# Side-chain swaps in a minibinder against FliT

The target is the Pseudomonas flagellar protein FliT.

Target sequence: MSQAQVVESYERLLAQSRRMHECAAQGDWAEILLLKSQGLIDEETLRRQEAGVQLDEEHRRRKFELIKQILELEVEVRKCLADRQSHLGALILAGRLKRGQGKAYRPTATVRPLFKTVVRPEV

Starting binder: MKIASPEDFVKASKKLKKLIKKGEDKDILIDAAIIVLDILKGLPNPDSEEYKEMRKEALKLIAEVFKQ

In silico complex, binder last:
Amino acid sequence: MSQAQVVESYERLLAQSRRMHECAAQGDWAEILLLKSQGLIDEETLRRQEAGVQLDEEHRRRKFELIKQILELEVEVRKCLADRQSHLGALILAGRLKRGQGKAYRPTATVRPLFKTVVRPEV
Amino acid sequence: MKIASPEDFVKASKKLKKLIKKGEDKDILIDAAIIVLDILKGLPNPDSEEYKEMRKEALKLIAEVFKQ
């Protein structure tokens, strides 16, 4: 793998991040889950292939520029996710009241309490 | 700096697994799965065997979510 191919791989990751941001705006969270799953595999593949490649100064600068853009988009998608989680909680409650079944809301369905304690190291 | 831990991943993945077995609402399963992936991405040492096993487990659970 050449240094040009390494940069091309980061450009593809940026394209995926842009797609996830578009999906967040459209409310297509199933697609975001799919894209995030694929991104894990692609990031591992790139990390392994990049390990044997030395980047000159120009390609290193471009790589960091791409990573910065990717991280900025991930911040925006995470903000959308937080808003969705608040909104989804409200919709579940409204649905239960509408059906007359609000009595047995499950406080231990439980994504919210567990995930409130998880803190992201980097964005 | 705030760092997710392997313990956080184990807790989140076990919770997702229970939600899948209960037949929980798909929107809740999707949100829980995204959070599991976000925890995984925040873990240190992505080349470690421990990380690779957690990634395998996460991807397996996500496949189960999509089968719902």

Every structure and binding effect here is a computer prediction, not a measurement.

## Trial 1: D8M, I30W, D47P

The parent sequence, meaning the best so far, is initially the starting binder. Its D8 has no lasting target contact, I30 in helix 2 rests against FliT's W29, A30 and L33, and loop residue D47 pairs with FliT's R47. Suppose all three swaps were present. Would predicted binding be poorer?

Result: Yes, much poorer. No reliable pose emerges. Tryptophan may crowd the site and proline cannot form the salt bridge, but neither effect is isolated.

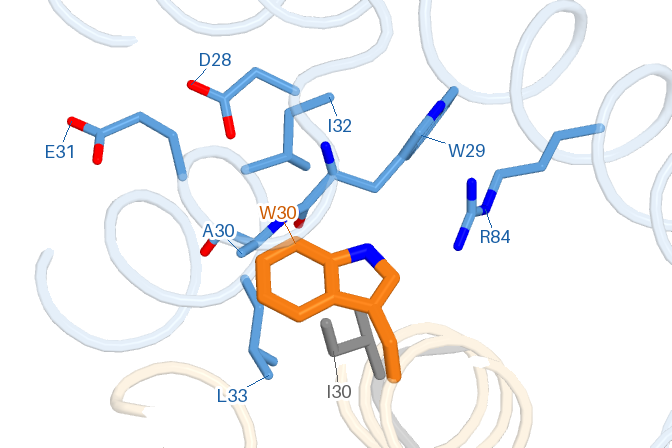
I30W on the parent's pose near FliT's W29, A30 and L33, with the old side chain gray, the new orange and target residues blue. In every panel, a dashed line is a polar contact in that particular model; the discussion ignores those that don't recur across predictions.

## Trial 2: G42K

Binder G42, in helix 2, makes no steady contact with FliT. Going by predicted binding, keep or toss G42K?

Result: Toss; it worsens sharply. The model cannot place the binder confidently. A long, positive side chain may be unwelcome near FliT's R78 and R120.

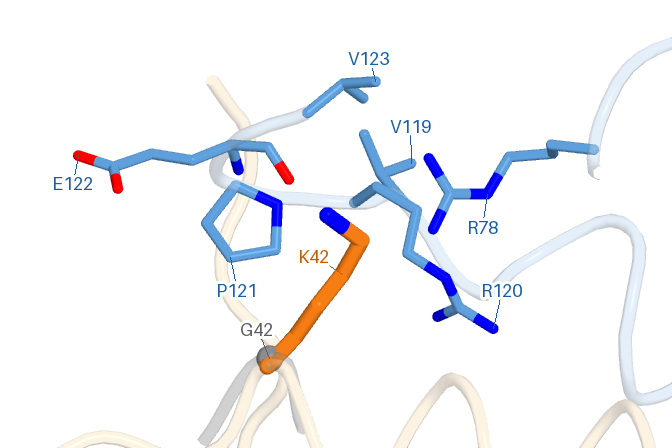
G42K on the parent's pose, with FliT's R78, R120 and E122.

## Trial 3: I28F, D31F, I39T

Along binder helix 2, I28 touches FliT's I92, D31 forms a salt bridge with R84 and touches Q85, and I39 is unengaged. Is predicted binding lower or higher after these swaps?

Result: Neither; essentially the same, so the parent sequence stays. In a shifted pose, F28 still meets FliT's I92, F31 lies against L81 and Q85, and T39 remains free. Hydrophobic packing may offset the lost salt bridge.

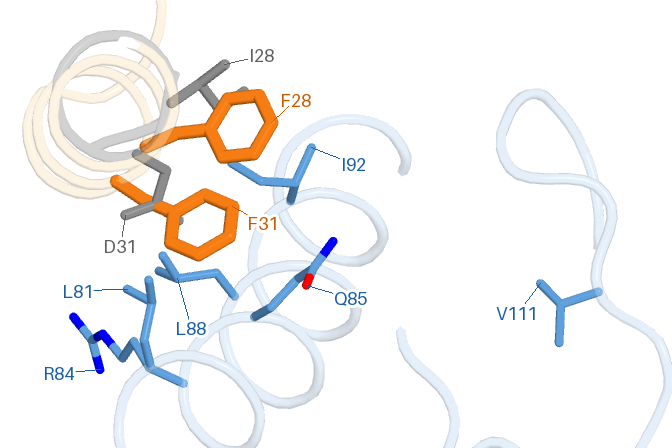
D31F and I28F, with FliT's L81, R84, Q85 and I92.

## Trial 4: D27A

Binder D27, early in helix 2, pairs with FliT's R84 and leans on L88. Say we introduce alanine. Predicted gain, loss or no real change?

Result: No real change, and the swap is dropped. The pose shifts and A27 only grazes those residues. Binder D31 also pairs with R84, perhaps making one acid dispensable.

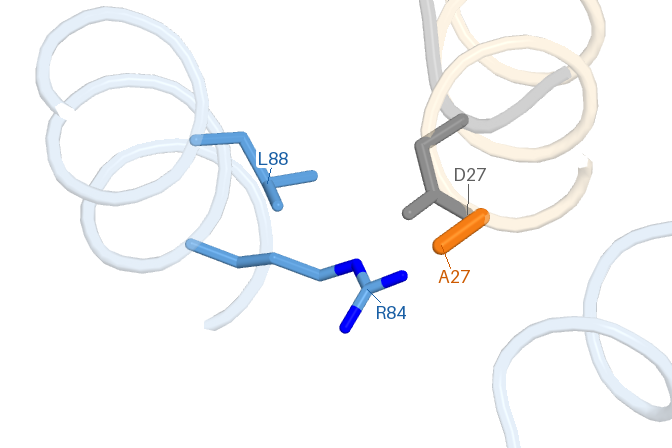
D27A beside FliT's R84 and L88.

## Trial 5: D38F, R55K, F66Y

Binder D38, in helix 2, pairs with FliT's K36. In helix 3, R55 meets the target's L40 and E44, and F66 its L33 and L34. Is this variant predicted to be the better binder?

Result: No, far worse. F38 touches FliT's K36 and R78, K55 preserves arginine's contacts, and Y66 trades packing against L34 for backbone hydrogen bonds to A30 and L34. The shifted pose brings binder K41 near FliT's K36, possibly causing repulsion. No single swap can be blamed.

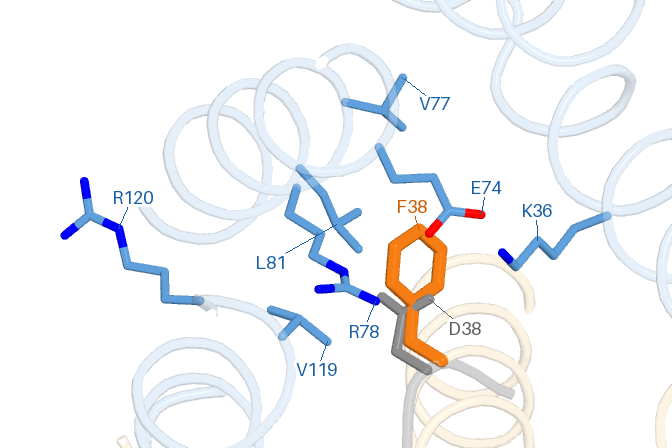
D38F among FliT's K36, E74, V77, R78 and L81.

## Trial 6: I3E, K15N, D27E

Binder I3 sits free in a loop, K15 in helix 1 brushes FliT's T108, and D27 meets R84 and L88. Suppose these swaps were present. Would predicted binding be poorer?

Result: No, better, and this becomes the parent sequence. The pose shifts: E3 skims FliT's R112, N15 has no steady partner, and E27 keeps the R84 salt bridge while adding a backbone hydrogen bond. Glutamate's reach may help, as may a more negative binder beside these arginines, but the swaps share the credit.

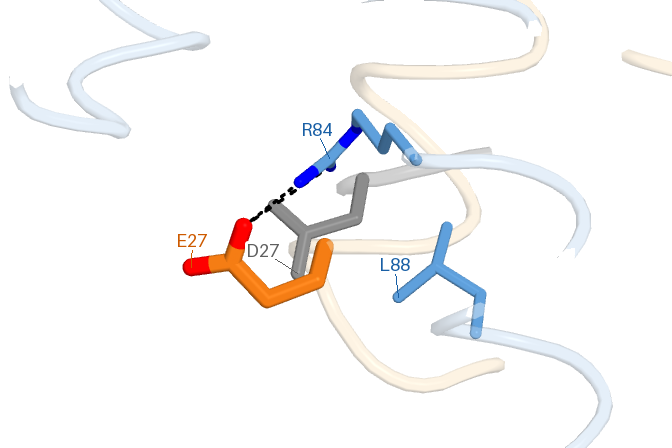
D27E with FliT's R84 and L88.

## Trial 7: K2Y, E24Y, V65M

Binder K2 is unengaged, loop residue E24 grazes FliT's R99 and G100, and V65 in helix 3 grazes L33. On predicted binding, keep or toss these swaps?

Result: Toss; it worsens. Y2 settles against FliT's V111 and M65 against L33, while Y24 only skims the target loop. Binder E27 loses its salt bridge to R84, which may outweigh the added packing.

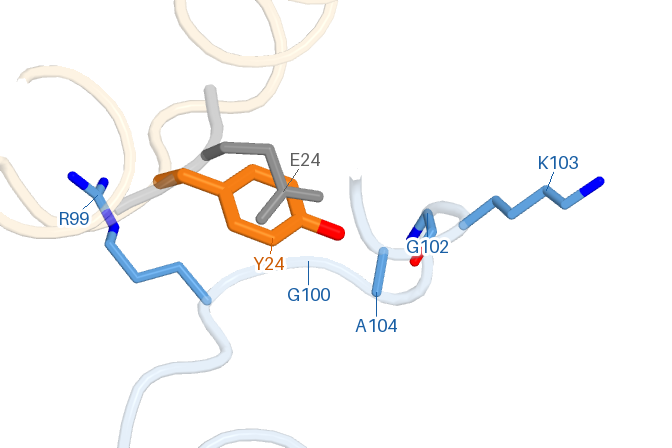
E24Y near FliT's R99, G100, G102 and K103.

## Trial 8: I34F, R55Y, I62F

Binder I34 nestles among FliT's W29, L33, K36 and L81. R55 meets the target's L40 and E44, and I62 in helix 3 rests on L33. Is predicted binding lower or higher after these swaps?

Result: Far lower, with no dependable pose. Rigid rings may not fit where aliphatic chains already pack well, though the culprit is unknown.

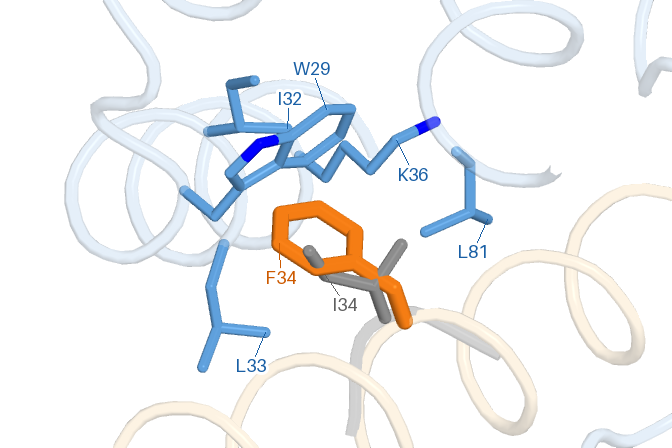
I34F on the parent's pose, with FliT's W29, I32, L33, K36 and L81.

## Trial 9: K22M, D25E, L59Y

Binder K22 in helix 1 lightly touches FliT's G100 to G102, loop residue D25 its L97 and K98, and L59 in helix 3 its S37 and I41. Say we make all three swaps. Predicted gain, loss or no real change?

Result: A large loss. No convincing complex forms, and such faint original contacts do not explain why.

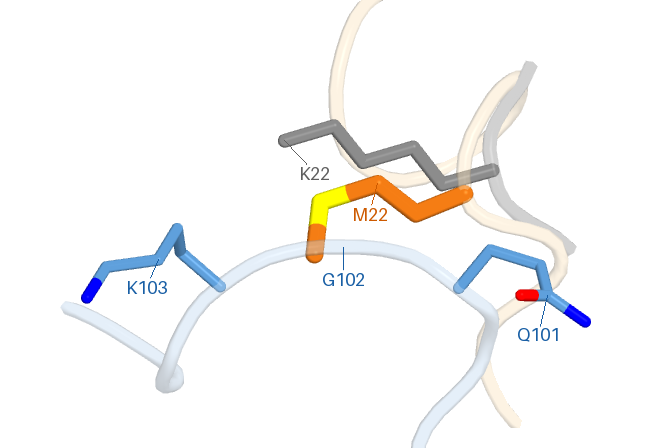
K22M on the parent's pose, near FliT's Q101, G102 and K103.

## Trial 10: E24F

Binder E24 lies at the edge of FliT's R99 and G100. Is E24F predicted to be the better binder?

Result: No, much worse, and its placement is uncertain. Together with E24Y, this suggests that the positively charged target loop prefers an acid to an aromatic ring.

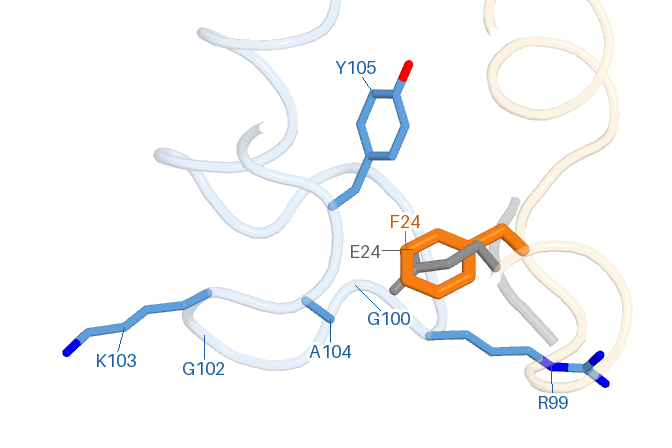
E24F beside FliT's R99, G100 and K103.

## Trial 11: L40F, P46L, F66Y

The binder's L40, in helix 2, touches the target's own L40. Loop residue P46 rests on FliT's R47, and F66 on L33 and L34. Suppose these swaps were present. Would predicted binding be poorer?

Result: Yes, far poorer. F40 and Y66 retain the packing, and Y66 adds backbone hydrogen bonds to FliT's A30 and L34. However, L46 loses contact, the pose moves, and the salt bridge from binder E27 breaks. Those losses may be responsible. F66Y accompanies two large setbacks but is isolated in neither.

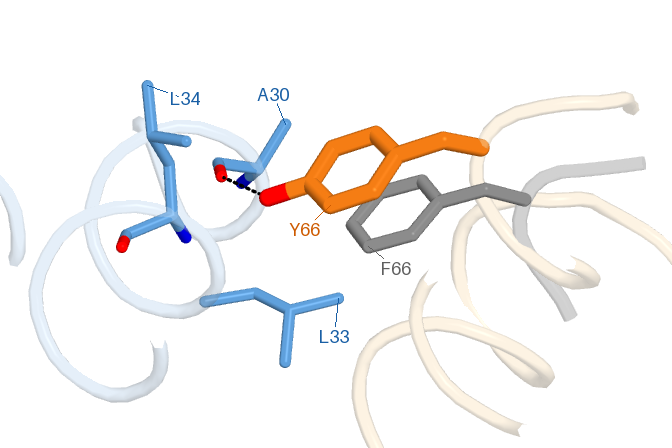
F66Y with FliT's A30, L33 and L34.

## Trial 12: D31T

Binder D31 now pairs with FliT's R84 and lies against L88 and Y105. For predicted binding, keep or toss D31T?

Result: Keep; it improves, and the parent sequence takes this swap. T31 hydrogen-bonds to FliT's R84 and still touches L88. Threonine offers both a hydroxyl and a methyl group, probably suiting this partly hydrophobic spot while binder E27 supplies the charge.

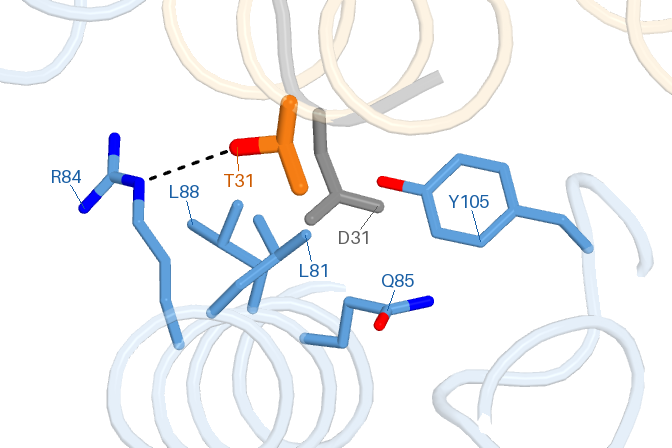
D31T among FliT's R84, Q85, L88 and Y105.

## Trial 13: K22E, D38F, R55M

Binder K22 now lacks a steady partner, D38 pairs with FliT's K36, and R55 meets the target's L40 and E44. Is predicted binding lower or higher after these swaps?

Result: Higher, and all three join the parent sequence. E22 stays free, and M55 keeps FliT's L40 without the salt bridge. F38 packs among the target's K36, E74, V77, R78 and L81. In the shifted pose, binder N15 and I28 reach FliT's L114, and T31 reaches F115.

Burying the ring plausibly repays the lost charge pairs, though no swap is isolated. D38F packs less extensively in trial 5, so its value may depend on the surrounding sequence.

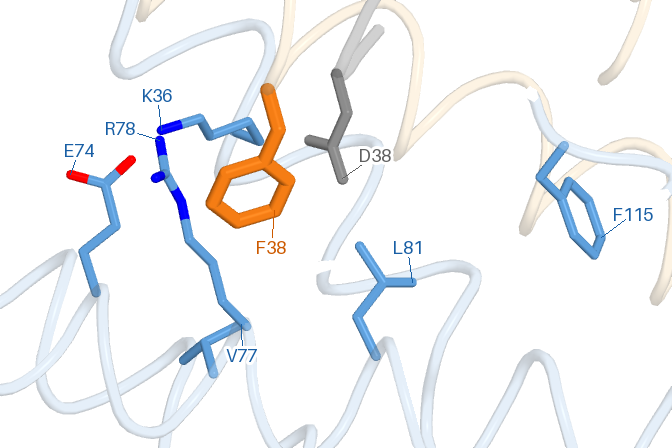
D38F with FliT's K36, E74, V77, R78, L81 and F115.

## Trial 14: E27L

Binder E27 forms a salt bridge with FliT's R84. Say we put leucine there. Predicted gain, loss or no real change?

Result: A large loss. L27 scarcely reaches FliT's R84 and L88. The binder shifts, releasing the target's L114 and F115 as N15 turns to T110. Alanine is tolerated in trial 4, where D31 also pairs with R84; with T31 present, the remaining acid apparently matters more.

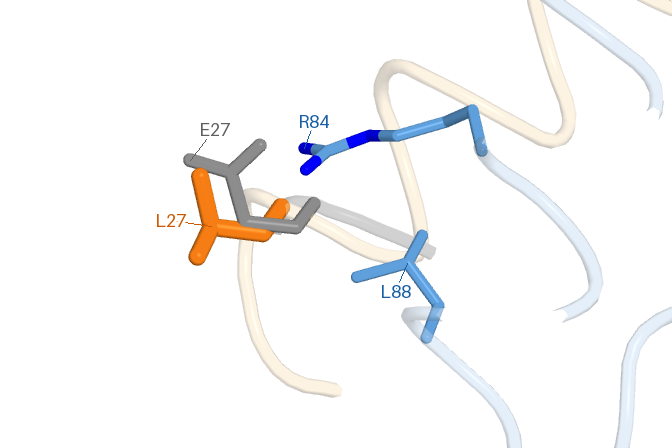
E27L next to FliT's R84 and L88.

## Trial 15: E27F

This swap puts a ring in place of the same binder acid that pairs with FliT's R84. Is the variant predicted to be the better binder?

Result: No, far worse. F27 makes a backbone hydrogen bond with R84 but no salt bridge, and the shifted binder again loses FliT's L114 and F115. The charge seems to anchor the pose.

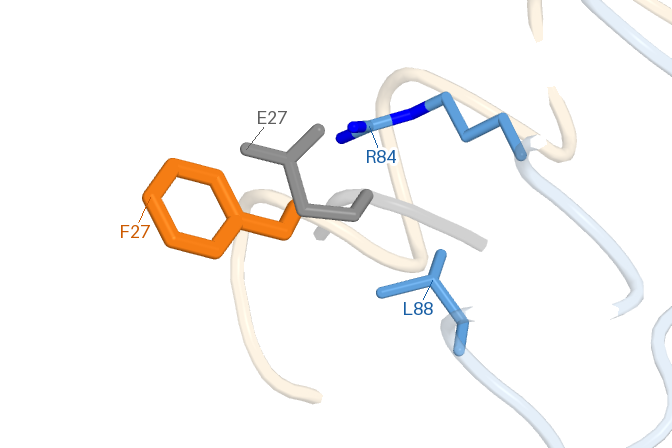
E27F alongside FliT's R84 and L88.

## Trial 16: G23T, I30W, K41N

Binder G23 is a free loop residue, and I30 rests on FliT's W29, A30 and L33. K41, in helix 2, touches the target's L40 and pairs with E43, but sits near the like-charged K36. Suppose these swaps were present. Would predicted binding be poorer?

Result: Yes, poorer. T23 stays free, N41 hydrogen-bonds to FliT's K36 and E43, and W30 loses L33. The pose shifts away from the target's L114 and F115. These losses, with the missing salt bridge, may outweigh the relief of repulsion.

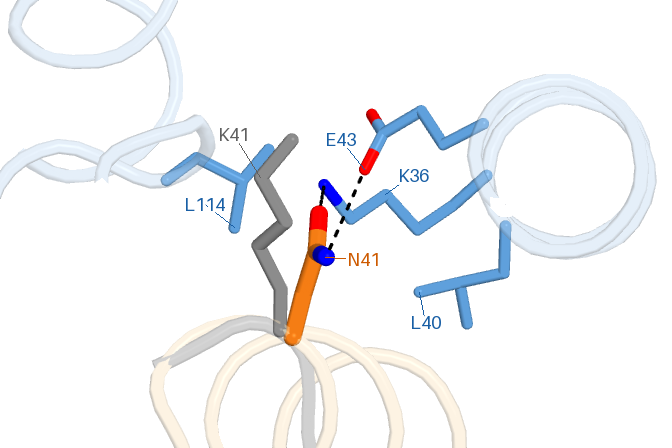
K41N with the old binder laid onto the new pose, beside FliT's K36, L40 and E43.

## What FliT wants from a binder

The best design comes from trial 13 and carries I3E, K15N, K22E, D27E, D31T, D38F and R55M. It is predicted to bind far better than the start, with a confidently modelled interface.

Final binder: MKEASPEDFVKASKNLKKLIKEGEDKEILITAAIIVLFILKGLPNPDSEEYKEMMKEALKLIAEVFKQ

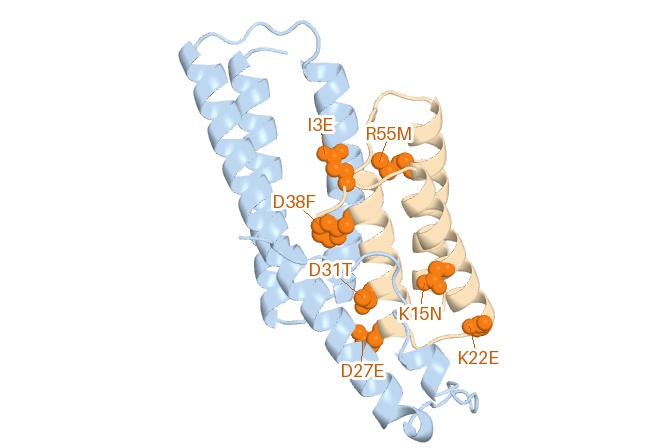
The final complex, with FliT pale blue, the binder pale orange and the changed side chains as orange spheres.

The predictions favor a hydrophobic binder face. Aliphatic I30, I34, L37 and I62, together with F66, surround FliT's L33, while M55 covers the target's L40. In the final sequence, a phenylalanine at 38 fits beside FliT's V77 and L81. Binder N15, I28 and T31 hold the target loop at L114 and F115.

Around this face, they favor acids at binder positions 24, 27 and 47, opposite FliT's R99, R84 and R47, and a small, neutral threonine at 31. Single swaps argue against lysine at 42, phenylalanine at 24, and hydrophobic residues at 27 once 31 is uncharged. Larger aromatics at 30, 34, 62 and 66 also look risky, although that evidence comes only from combined swaps.